# A minibinder for an Elusimicrobiota DNA-binding response regulator

The target is a DNA-binding response regulator from unclassified Elusimicrobiota.

Target sequence: MGNTILIAEDDKLARKTLTQYFEAAGFKVYSADTCKDTVRLACLHLPDCFLFDYHLADDTIVPACLFIRSHDQLRNAPIVILSGDPKQAAHSYNACQADVFLEKGGYYPEILAAVKRQLRRVEQQNGNVKPSDITLDGRTMRILKNGLPMVCLSPEQFRLFSVLFERKPDFVTEDEIGAYVFQDLPREKREAIASLIYRLRQNLGPQHARRIKCKKGLGWVYVQPRLRAKDRAV

Starting binder: MKSKKLEKAMAKFFKKESRKIKKELKGSISNEAMAEFAGLLYDIFIAAKNNKKLYKKRKKELKEFFKKLKKLKKK

All structures here are computed, and every gain, loss or tie is an estimate rather than a measurement.

## The target's D59, D72 and L44

The first design is K22N/I46Q. In the starting binder, which serves as the template, K22 on helix 1 grazes target D72 and I46 on helix 2 grazes target D59. Given these substitutions, the model expects essentially unaltered binding, so the template stays. Q46 hydrogen-bonds to D59 while N22 finds no lasting partner, an exchange that seems to add little.

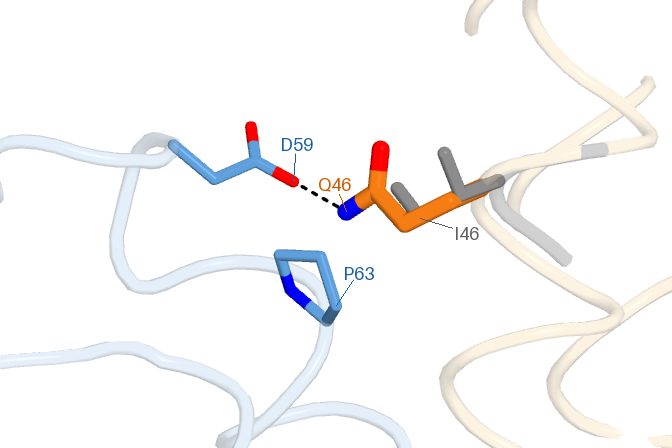
I46Q beside target D59 and P63, with the old side chain gray, the new one orange and target residues blue. Only one of the repeated predictions is pictured each time, with dashes for its possible hydrogen bonds; a bond that most other predictions lack is treated as absent in the text.

K15R/K22F/E32M changes two helix 1 lysines that brush target S70 and D72, and a helix 2 glutamate that rests against target L44. This variant is predicted to lose much of its affinity. The model cannot place it reliably, so no contacts explain the loss.

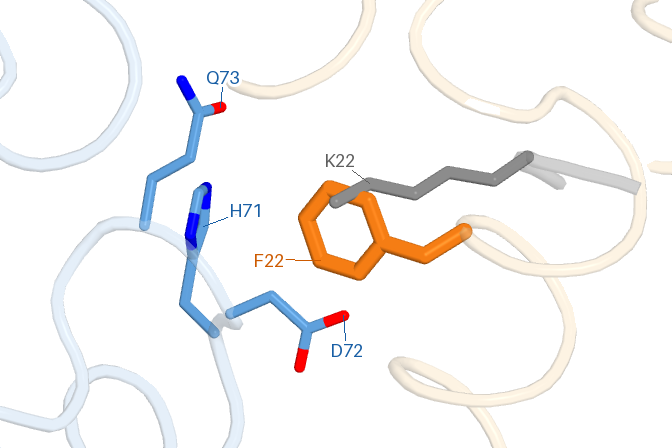
K22F with target H71, D72 and Q73.

K15L/N31T/D43P revisits K15 and alters two helix 2 residues. N31 touches target L44 and hydrogen-bonds to its backbone, while D43 forms a salt bridge with target K36. The variant performs far worse than the template in prediction, with no dependable placement. Proline cannot keep the salt bridge and tends to disrupt helices, making it a plausible but unisolated cause.

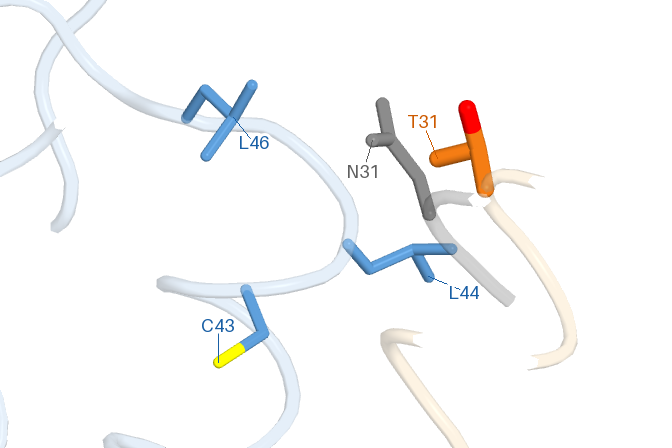
N31T, overlaid on the earlier design's pose, with target C43, L44 and L46.

## The surface around target P63 and L66

In E7K/F14Y/F45W, the original E7 lies against target V62 and L66, F14 against L66 and F67, and F45 against P63. If these substitutions are introduced, binding is expected to weaken. Y14 adds target P63, and W45 adds L66 and a hydrogen bond to D59, but K7 only skims L66 and A95. Other contacts shift, with binder E32 and A38 leaving target L44 and C43. The larger rings may reseat the binder unfavorably, though K7 could also be responsible.

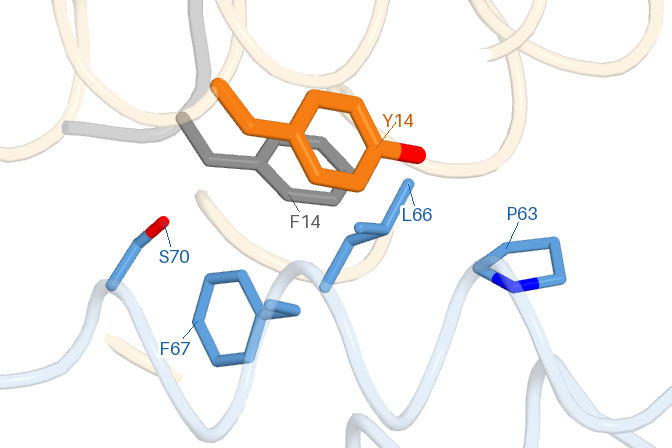
F14Y with target P63, L66, F67 and S70.

M10Y/A11V/Y42K replaces M10, which covers target P63 and L66; A11, whose backbone hydrogen-bonds to target S70; and Y42, which lies against target C35, K36 and P63. Together the changes sharply decrease predicted affinity, and the binding position becomes uncertain. One possible reason is that K42 trades a broad ring for a positive charge near target K36.

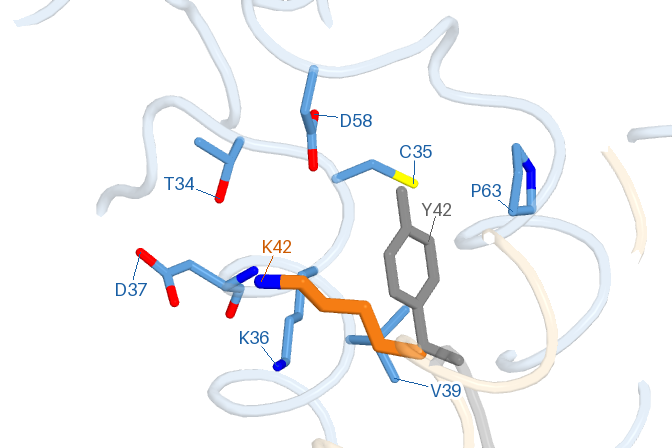
Y42K, overlaid on the earlier design's pose, with target T34, C35, K36, D37, V39, D58 and P63.

## Helix 2 along target K36, R40 and P63

G39M/I46Q pairs the earlier glutamine substitution, beside target D59, with a change at binder G39, which only grazes target K36 and R40. Computed affinity rises greatly, and this design becomes the template. M39 lies against K36 and R40, and Q46 again hydrogen-bonds to D59. Binder S18 gains hydrogen bonds to target S70 as A11 loses its own. Since I46Q was part of a neutral pair earlier, M39 is the likelier contributor. Its flexible, nonpolar side chain probably suits the long carbon stems of lysine and arginine.

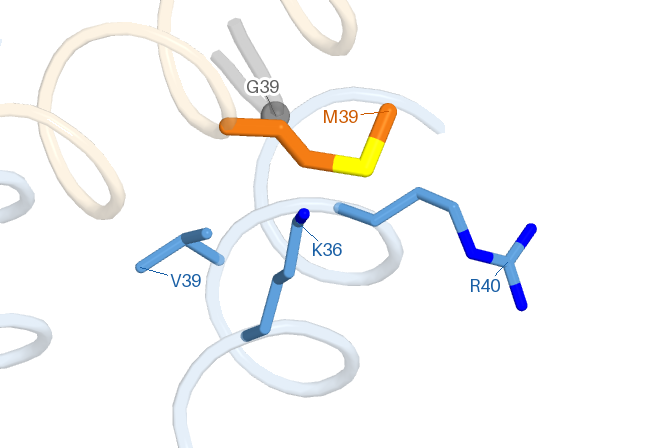
G39M with target K36, V39 and R40.

E32R/F45M alters the glutamate on target L44 and the phenylalanine that now spans target P63 and L66. Here the model expects greatly diminished binding. R32 hardly reaches L44, M45 holds no lasting contact, and binder S18 loses its hydrogen bonds to target S70. Methionine may lack the broad face this hydrophobic patch needs, although the arginine could share the blame.

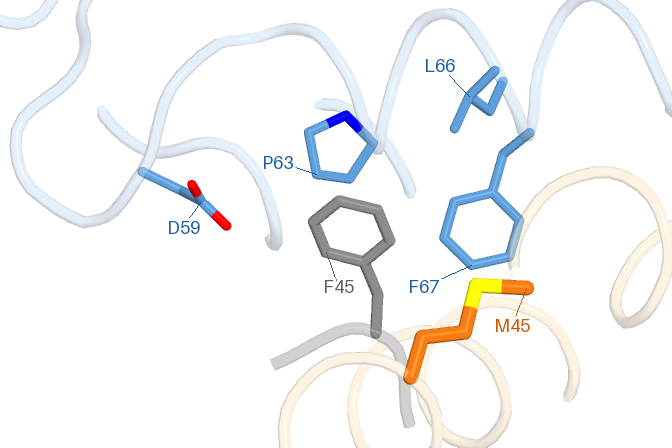
F45M with target D59, P63, L66 and F67.

K15I/Y42D changes the lysine skimming target S70 and the tyrosine that covers target C35, K36 and P63 and now hydrogen-bonds to D58. The variant suffers a large predicted loss of affinity. I15 remains marginal, while D42 retains only P63 and brings its negative charge close to target D59. Repulsion and lost packing are likely causes, and losing the ring would also fit the Y42K result.

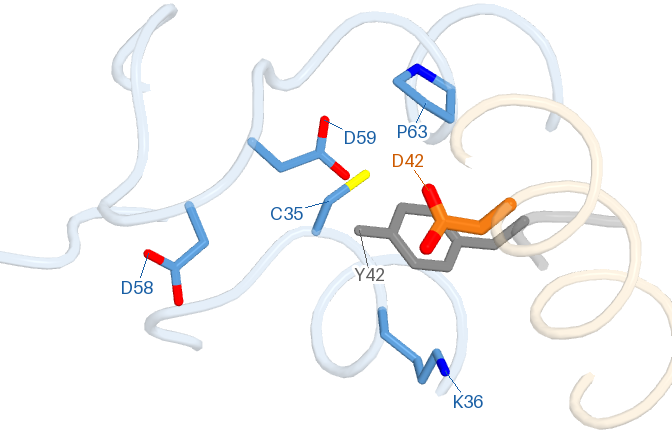
Y42D with target C35, K36, D58, D59 and P63.

## Around target F67 and S70

F14W/E32Q replaces the ring on target L66 and F67 and the glutamate on target L44. It is modelled to perform far worse than the template. W14 keeps F67 but trades L66 for S70, binder S18 loses its hold on S70, and Q32 only brushes L44. Tryptophan may crowd out the serine, but the two substitutions cannot be separated.

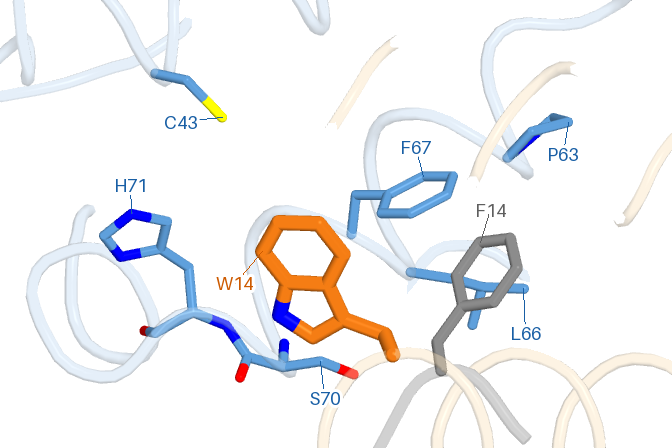
F14W with target C43, P63, L66, F67, S70 and H71.

E7I/M34L/L41Y changes E7 on target V62, M34 on target C43 and H71, and L41 on target F67. With these introduced, binding is predicted to weaken severely. No trustworthy complex emerges, leaving the cause unresolved.

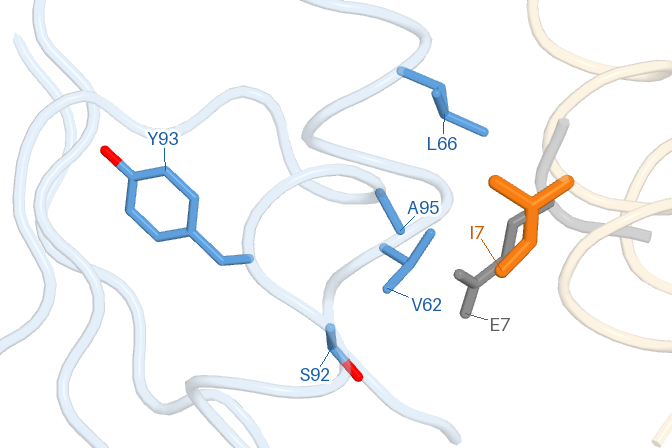
E7I with target V62, L66, S92, Y93 and A95.

S18H/F37L replaces the serine hydrogen-bonded to target S70 and a helix 2 ring resting on target F67. The pair greatly decreases computed affinity. H18 moves to target H71 without the hydrogen bonds, and both L37 and binder L41 lose touch with F67. Thinner packing around that aromatic side chain is a reasonable explanation, though histidine may also fit poorly.

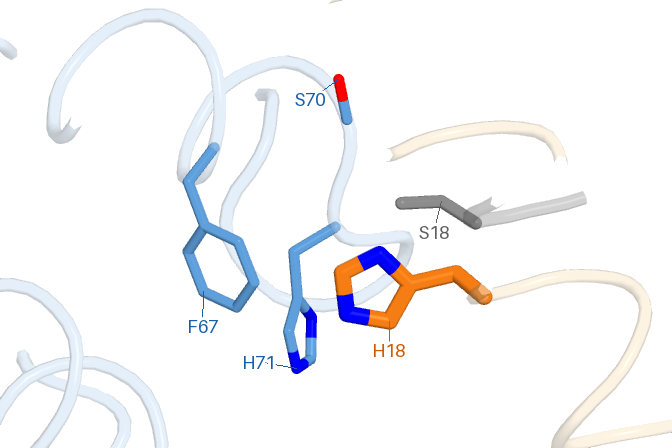
S18H with target F67, S70 and H71.

## The rim and the F67 region

S3E/K22N changes S3, which has no regular target partner, and K22, which in this template forms a salt bridge with target D72. Predicted affinity increases, and both substitutions enter the template. N22 hydrogen-bonds to D72, binder A11 gains contact with target L66, and E3 stays unengaged. The contacts do not clearly explain the gain. K22N was earlier part of a neutral pair, so its effect may depend on the background, or E3 may help indirectly.

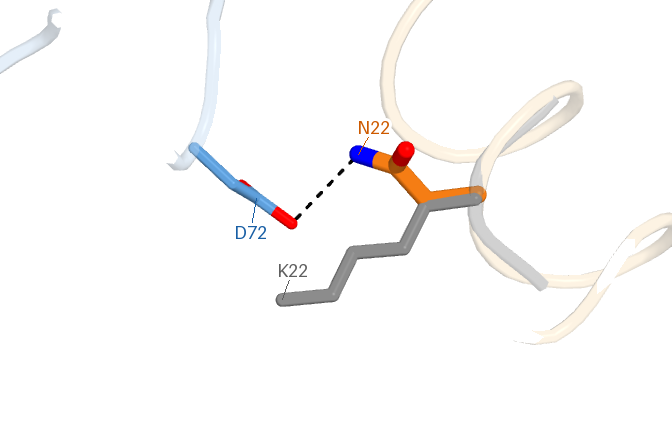
K22N with target D72.

A9M/A33Q/A38G alters two alanines without lasting target contacts, plus A38, which sits against target V39 and F67. The model expects improved binding, and all three are carried forward. M9 and Q33 remain unengaged, and G38 only grazes its neighbors. Binder M34 gains target F67, while Q46 loses its hydrogen bond to target D59. Removing a methyl group may let helix 2 settle better around F67, but no substitution can be credited alone.

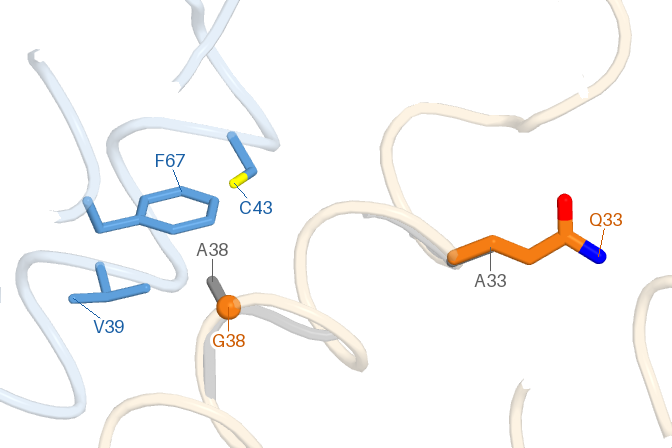
A38G and A33Q with target V39, C43 and F67.

S18M/K68R replaces the serine bonded to target S70 and a helix 3 lysine that does not engage the target. The variant keeps about the same predicted affinity, and the template stands. R68 remains free, while M18 spreads across target F67, S70 and H71. That packing appears to offset the lost hydrogen bond, suggesting serine is not essential here.

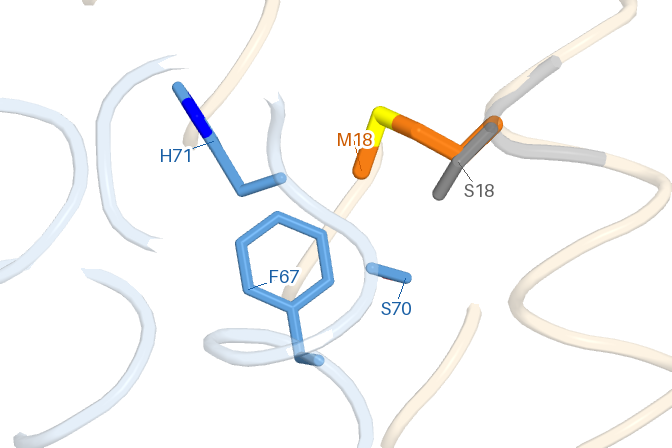
S18M with target F67, S70 and H71.

S18Y/F37H/M39H changes S18 at target S70, F37 on target F67, and M39 on target K36 and R40. In prediction it performs far worse than the template. H39 keeps both neighbors and adds a hydrogen bond to the K36 backbone, but Y18 shifts to target H71 and D72, and H37 leaves F67. Binder M34 also loses target C43, F67 and H71. As with S18H/F37L, the likely trouble is a ring at 18, the loss of phenylalanine at 37, or both.

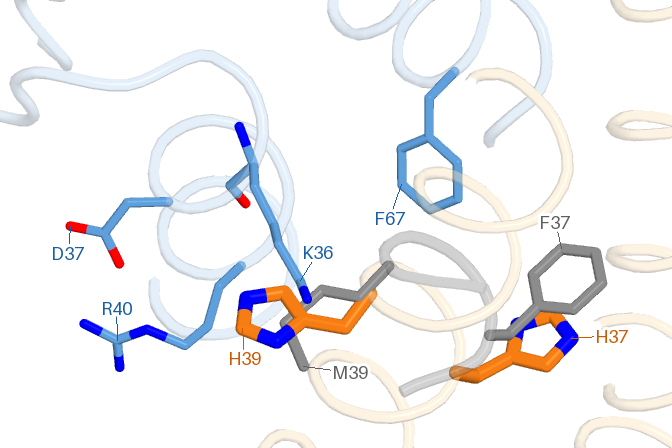
M39H and F37H with target K36, D37, R40 and F67.

## The assembled interface

The best design carries S3E/A9M/K22N/A33Q/A38G/G39M/I46Q. It is predicted to bind far better than the starting binder, with a confidently modelled interface.

Final binder: MKEKKLEKMMAKFFKKESRKINKELKGSISNEQMAEFGMLLYDIFQAAKNNKKLYKKRKKELKEFFKKLKKLKKK

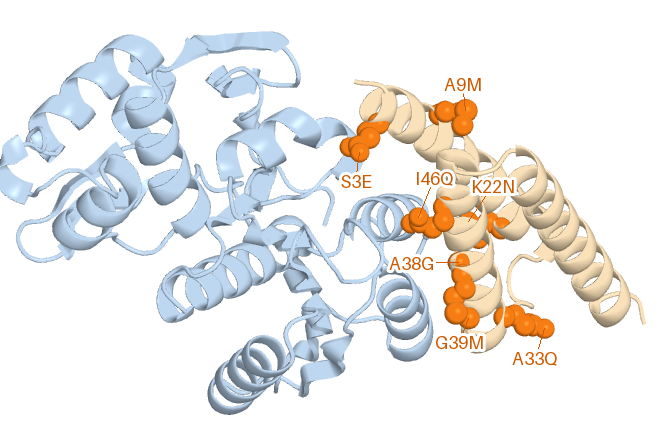
The final complex, with the target pale blue, the binder pale orange and side chains that differ from the start as orange spheres.

The predictions favor a hydrophobic center in which binder F14, M34, F37 and L41 surround target F67, while F14 and F45 cover target P63 and L66. Along helix 2, they favor tyrosine at 42 for packing and a hydrogen bond to target D58, methionine at 39 across target K36 and R40, and a tiny residue at 38.

At the edges, the favored design keeps salt bridges from binder D43 to target K36 and from binder K49 to target D59. Binder N22 hydrogen-bonds to target D72, and binder E7 and E32 rest on target V62 and L44. Binder position 18 accepts serine or methionine beside target S70.

The predictions disfavor designs that replace the phenylalanines at binder positions 14, 37 or 45, put a charge at 42, add a ring at 18, swap out E32 or place proline at 43. Each warning comes from combined substitutions, so it applies more firmly to those combinations than to any single change.